Biochemist: The target is an archaeal 5'-deoxynucleotidase: MLFDFFYLASELKRIPRSGWKSKVGIEHPESIADHSYGTAVIAMVLSDMHNLDTGKILKMALLHDLAESITGDFMPEEISKENKKVVEDDAMKEILAKLPENIAHQYNNIWHEYMRANTKEATLLHEIDKFEMAIQAMKYSSEGFSNEKLGTFIESAKKEVKSKELMDILDALSYK

The starting minibinder is: QEEYDADAVEFRIFLRILRIKLRLLARLMKQLARSGGDDDSDELIKEIEVVLRRIAELIEDYAARRRRRQ

Structure prediction before any mutation:
Amino acid sequence: MLFDFFYLASELKRIPRSGWKSKVGIEHPESIADHSYGTAVIAMVLSDMHNLDTGKILKMALLHDLAESITGDFMPEEISKENKKVVEDDAMKEILAKLPENIAHQYNNIWHEYMRANTKEATLLHEIDKFEMAIQAMKYSSEGFSNEKLGTFIESAKKEVKSKELMDILDALSYK
Amino acid sequence: QEEYDADAVEFRIFLRILRIKLRLLARLMKQLARSGGDDDSDELIKEIEVVLRRIAELIEDYAARRRRRQ
Repeated sequence: MLFDFFYLASELKRIPRSGWKSKVGIEHPESIADHSYGTAVIAMVLSDMHNLDTGKILKMALLHDLAESITGDFMPEEISKENKKVVEDDAMKEILAKLPENIAHQYNNIWHEYMRANTKEATLLHEIDKFEMAIQAMKYSSEGFSNEKLGTFIESAKKEVKSKELMDILDALSYK
Repeated sequence: QEEYDADAVEFRIFLRILRIKLRLLARLMKQLARSGGDDDSDELIKEIEVVLRRIAELIEDYAARRRRRQ
């Protein structure tokens, strides 16, 4: 049912991003949907700047955490990478089955492209995902939350970001 | 018309999420049965505990949503 797809996507607005509460003490952290929006905006700008497939990367950004409407957001220590992939693939198959077949097929290909991380768009989006986390950490720091605890999120993003553009921004934010 | 009823939508989605979590649990139990009771078994038991807690939370959340609609 098409409506069930929209209902599940809307549930992301109610699911908090894990880690902010448990590791930093933020009682009402951003939702998965908030993160997905921020990721999509950054992806749109960088893709247009580099003349990539912006339509595809936007769909990829909106789809990349959609499985969490079913699985929830696991901390890395809660589930193995293999079992997380299995349940996320199972969840995405269920979600996409609610769409017309041609659209479901297209989105499934985009989802697996993201998971394989072997194209310019998918590789960039994986970096943007971590970069967006660092921007959010910086915003929380400016709101008075612990710089020490939030610094670990920024340093984690620096390990994953390979683009010079993104790294230069992260370095500039770290010294402000 | 009933396809867009909030109670019917929430029930359909609840059942589907529950089935997916139960499949993950079954996969973990199969992995545990194949292990030799070593460190891998300890990690699998912890994963099972997490999944069981998530299933309980799903059921509790659904029940709470139904109470708010009554």

Every structure and binding outcome here comes from computation rather than experiment.

The first candidate is I13F/R27Y/E47Q. In binder helix 1, I13 touches target Y7 and L8, and R27 meets target E82, N83 and V86. In helix 2, E47 contacts target I79, S80 and N83. Is binding preserved, improved or reduced?

Structural biologist: Greatly reduced, by prediction. No reliable complex emerges, so the loss cannot be traced to one substitution.

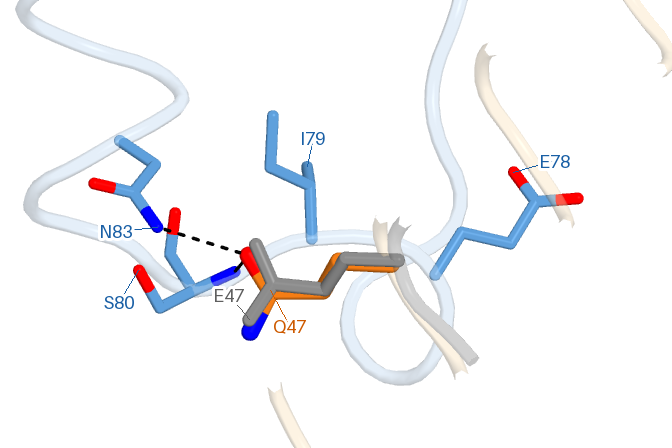
E47Q near target E78, I79, S80 and N83, with the old side chain gray, the new one orange and target residues blue. Here and below, any dashes link polar atoms that lie close in one sampled model; the text goes by what most predictions agree on, which may be fewer bonds.

Biochemist: Could E3K/R12V/R23Y tighten the starting design's hold? Its loop residue E3 touches target M1, while R12 and R23 in helix 1 form salt bridges with target D4 and D90.

Structural biologist: No, the predicted hold is far looser, with no dependable placement. Removing two salt bridges together may be the cause.

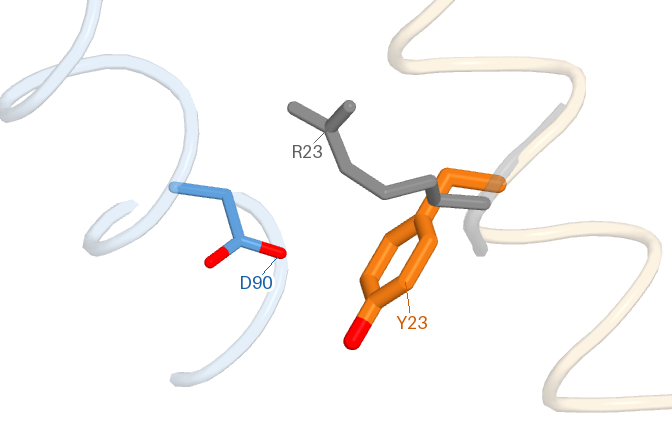
R23Y beside target D90.

Biochemist: Is A8R/V9A/R16T, all in helix 1, a gain or a loss? Binder A8 has no stable contact, V9 rests against target F3 and Y7, and R16 pairs with target E94.

Structural biologist: A predicted gain, making it the current lead. Binder R8 finds no steady partner, A9 keeps target F3, and T16 grazes target I70, E94 and K98. Binder I20 now also reaches target A91. Smaller side chains may let the helix settle closer, though no substitution can be credited alone.

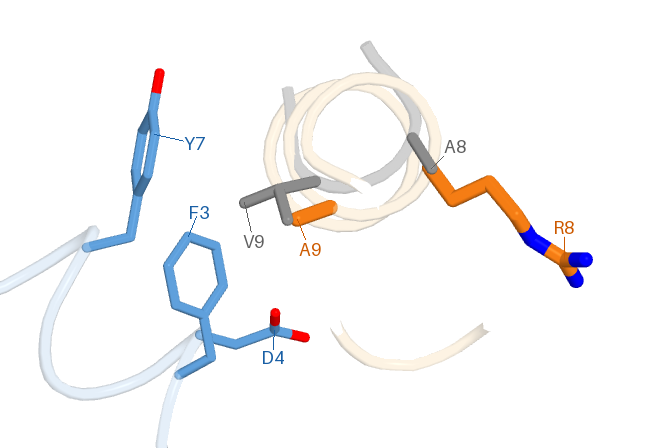
V9A and A8R with target F3, D4 and Y7.

Biochemist: Following E10R/I13F/R19I, how does the binder compare with the current lead? Along helix 1, E10 hydrogen-bonds to target Y7, I13 touches target D4, Y7 and L8, and R19 pairs with target E94.

Structural biologist: It is predicted to bind worse. Binder F13 reaches target Y7, L8, E11 and S69, but R10 only brushes that tyrosine and I19 has no lasting contact. Binder K21 also loses its bond to the target's I70 backbone. The lost polar interactions plausibly outweigh the added packing.

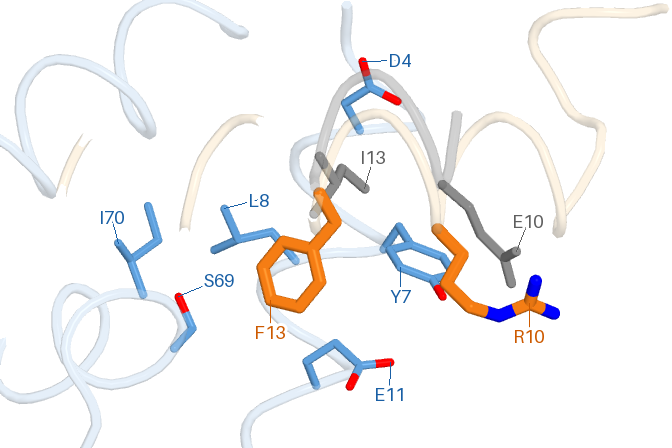
I13F and E10R near target Y7, L8, E11 and S69.

Biochemist: E3P replaces the binder loop residue lying against target M1. Is binding preserved, improved or reduced?

Structural biologist: Preserved, in the model. Proline gives up that contact, which suggests it contributes little.

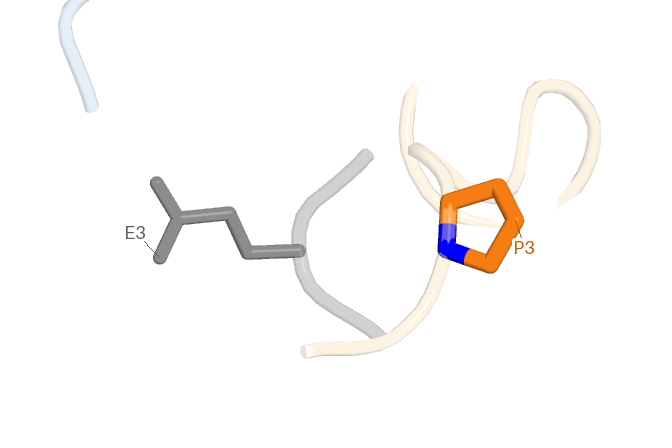
E3P, with the old binder overlaid on the new pose and no target residue close enough to draw.

Biochemist: Could I17M/I20H/Q31F give a tighter hold? In helix 1, I17 touches target I70, I20 sits among target I70, D90, A91 and E94, and Q31 hydrogen-bonds to target N83.

Structural biologist: No, a much looser one is expected, and the binder finds no convincing position. A bulky, polar histidine may fit poorly where isoleucine sat, but its effect is not isolated.

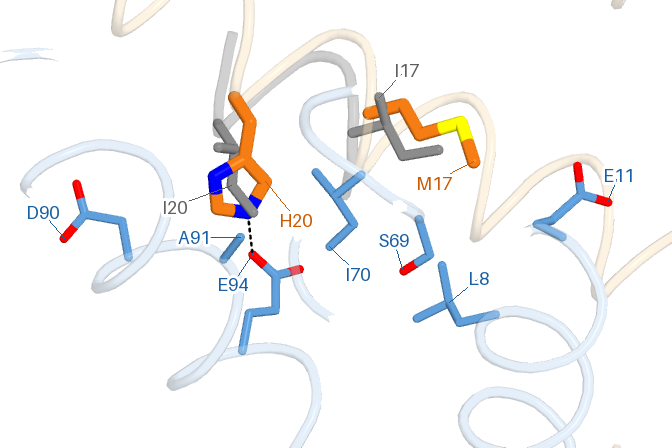
I20H and I17M near target I70, D90, A91 and E94.

Biochemist: Would you call R27L/R54Q/R68A a gain or a loss? Binder R27 pairs with target E82, bonds to N83 and touches V86. In helix 2, R54 pairs with target E78, lies against F74 and bonds to the T71 and D73 backbone. Binder R68 has no steady partner.

Structural biologist: A loss, as modelled. Binder L27 keeps only target V86, Q54 keeps only target F74, and A68 stays unengaged. Packing alone apparently cannot replace those salt bridges and hydrogen bonds.

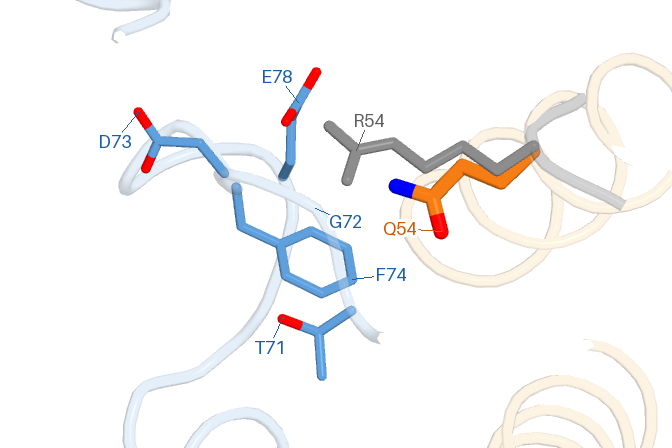
R54Q beside target T71, G72, D73, F74 and E78.

Biochemist: How does I13M compare with the current lead, whose isoleucine contacts target D4, Y7 and L8?

Structural biologist: Predicted binding is comparable. Methionine trades target D4 for E11, and binder R12 now leans on target D4. Binder D61 also comes near the like-charged target E11, so small gains and costs may cancel.

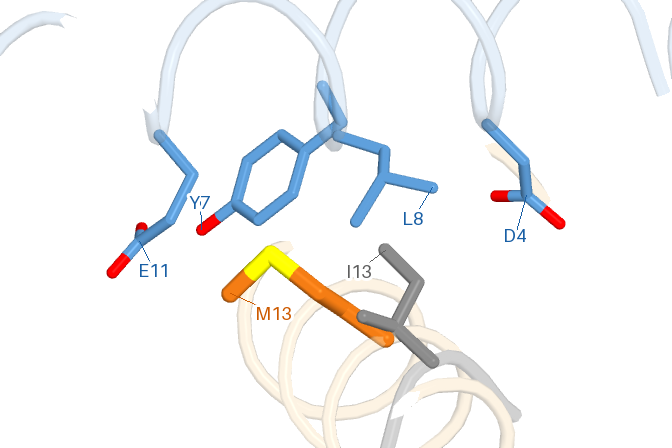
I13M with target D4, Y7, L8 and E11.

Biochemist: I13A shortens that same side chain facing target D4, Y7 and L8. Is binding preserved, improved or reduced?

Structural biologist: Preserved, by prediction. Alanine still touches target Y7 and L8, so bulk seems unnecessary here. The current lead keeps I13.

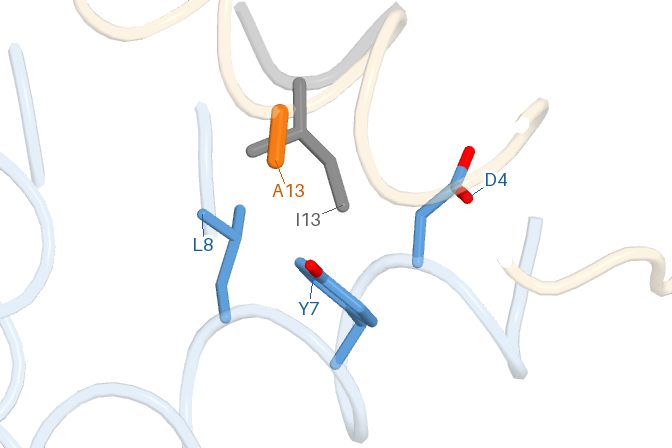
I13A with target D4, Y7 and L8.

Biochemist: Could R27E tighten the hold? It reverses the charge of the binder residue that meets target E82, N83 and V86.

Structural biologist: No, the computed hold is looser. Glutamate keeps none of those contacts, although binder L28 now rests on target N83. An acid is probably repelled by target E82, whereas arginine complements its charge and can donate a hydrogen bond next door.

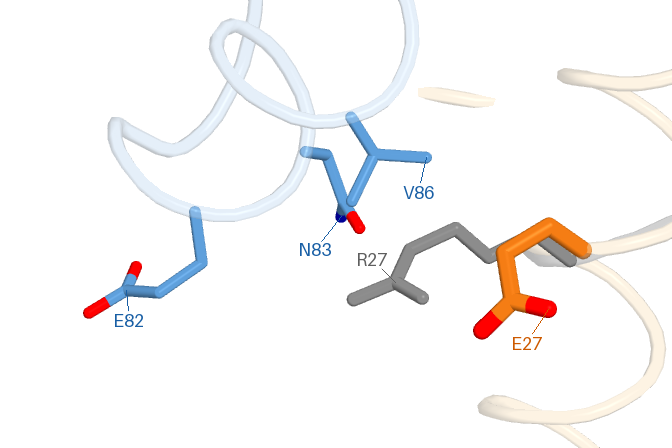
R27E near target E82, N83 and V86.

Biochemist: Is L28F a gain or a loss? This helix 1 leucine only skims target N83.

Structural biologist: A large predicted loss. The ring lies against target I79 and N83, so the contacts alone do not explain it. It might crowd a patch that other binder residues already use.

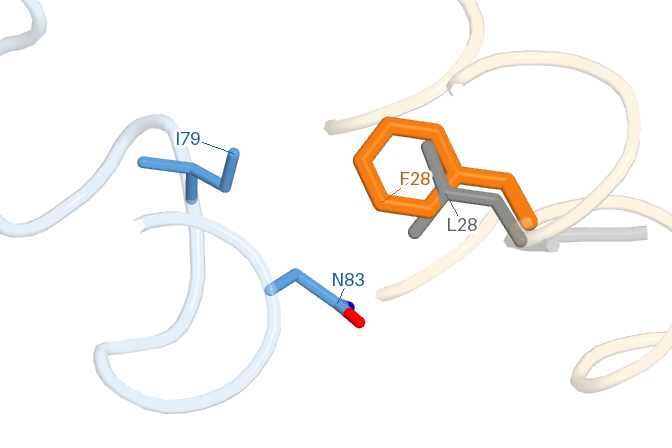
L28F beside target I79 and N83.

Biochemist: How does A9L/I17M/R23D compare with the current lead? Binder A9 touches target F3, I17 touches target I70, and R23 forms salt bridges with target D90 and E94.

Structural biologist: It is expected to bind worse. Binder L9 shifts to target D4 and Y7, M17 retains target I70, and D23 loses both bridges. Placing an acid near two target acids is a likely cost, though the other substitutions may contribute.

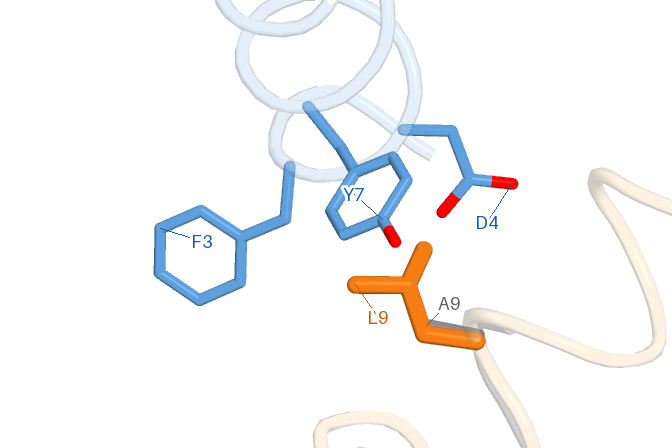
A9L with target F3, D4 and Y7.

Biochemist: R54K replaces the binder arginine that engages target F74, E78 and the backbone of T71 and D73. Is binding preserved, improved or reduced?

Structural biologist: Preserved, as computed, and R54 stays. Lysine retains target F74 and the D73 backbone bond, suggesting that the salt bridge and the other backbone bond are dispensable when these remain.

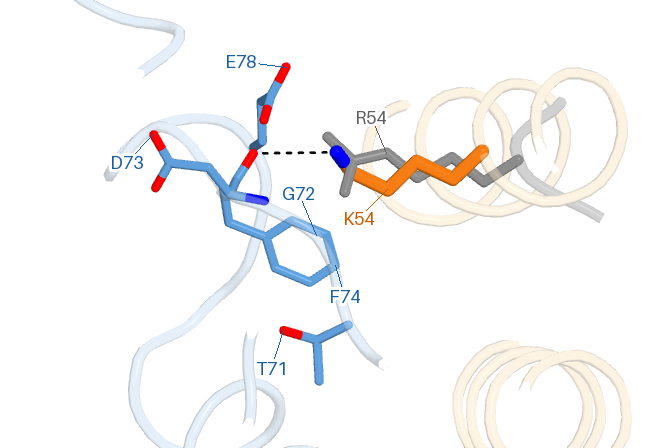
R54K beside target T71, G72, D73, F74 and E78.

Biochemist: Could I20V give a tighter hold? The binder's isoleucine lies among target I70, D90, A91 and E94.

Structural biologist: Yes, a tighter hold is predicted, and this becomes the current lead. Valine keeps the same partners, while binder T16 gains a hydrogen bond to target K98. Being one carbon smaller but still branched and nonpolar, valine may let the helix seat more snugly.

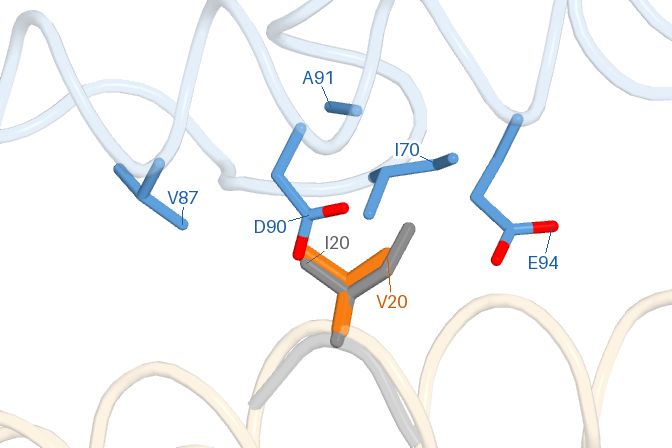
I20V among target I70, V87, D90, A91 and E94.

Biochemist: Is A6P a gain or a loss? Binder A6, near the start of helix 1, has no persistent target contact.

Structural biologist: Neither; the prediction is a wash, so A6 stays. Proline makes no steady contact either, and a helix's first turn often tolerates it.

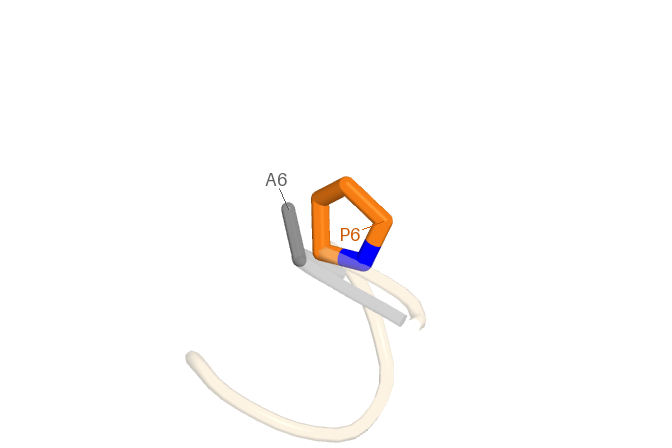
A6P, with no target residue near enough to draw.

Biochemist: Which design comes out best overall?

Structural biologist: The one carrying A8R/V9A/R16T/I20V, predicted to bind far better than the start: QEEYDADRAEFRIFLTILRVKLRLLARLMKQLARSGGDDDSDELIKEIEVVLRRIAELIEDYAARRRRRQ

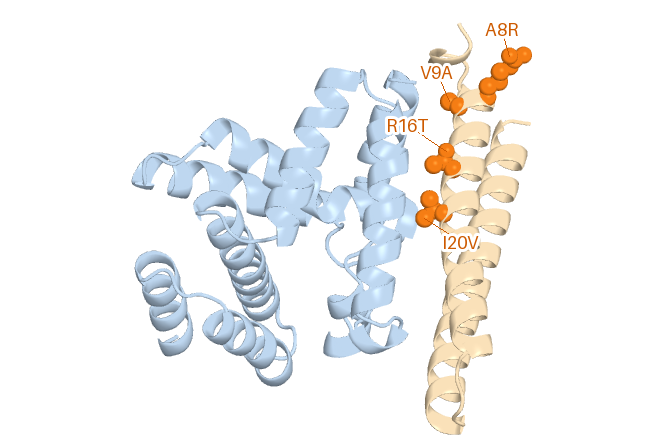
The final complex, with the target pale blue, the binder pale orange and side chains differing from the start as orange spheres.

Biochemist: What does this target want from a binder?

Structural biologist: The predictions favor a compact nonpolar center: binder I17 and V20 against target I70, and L24 against target I79 and V87. Valine outperforms isoleucine at binder position 20. The small A9 and T16 are favored too, though only as a group with R8.

Around that center, they favor positive side chains facing target acids: binder R12 at target D4, R19 and R23 at the target's D90 and E94 patch, and R27 at target E82. Binder position 54 accepts arginine or lysine against target F74 and the nearby backbone. Binder E10 hydrogen-bonds to target Y7, and binder Q31 and E47 to target N83. Binder position 13 tolerates isoleucine, methionine or alanine.

The predictions argue most directly against glutamate at binder position 27 and phenylalanine at 28. With less certainty, since those substitutions come in groups, they also discourage histidine at 20 and removing the arginines at 12, 19 or 23.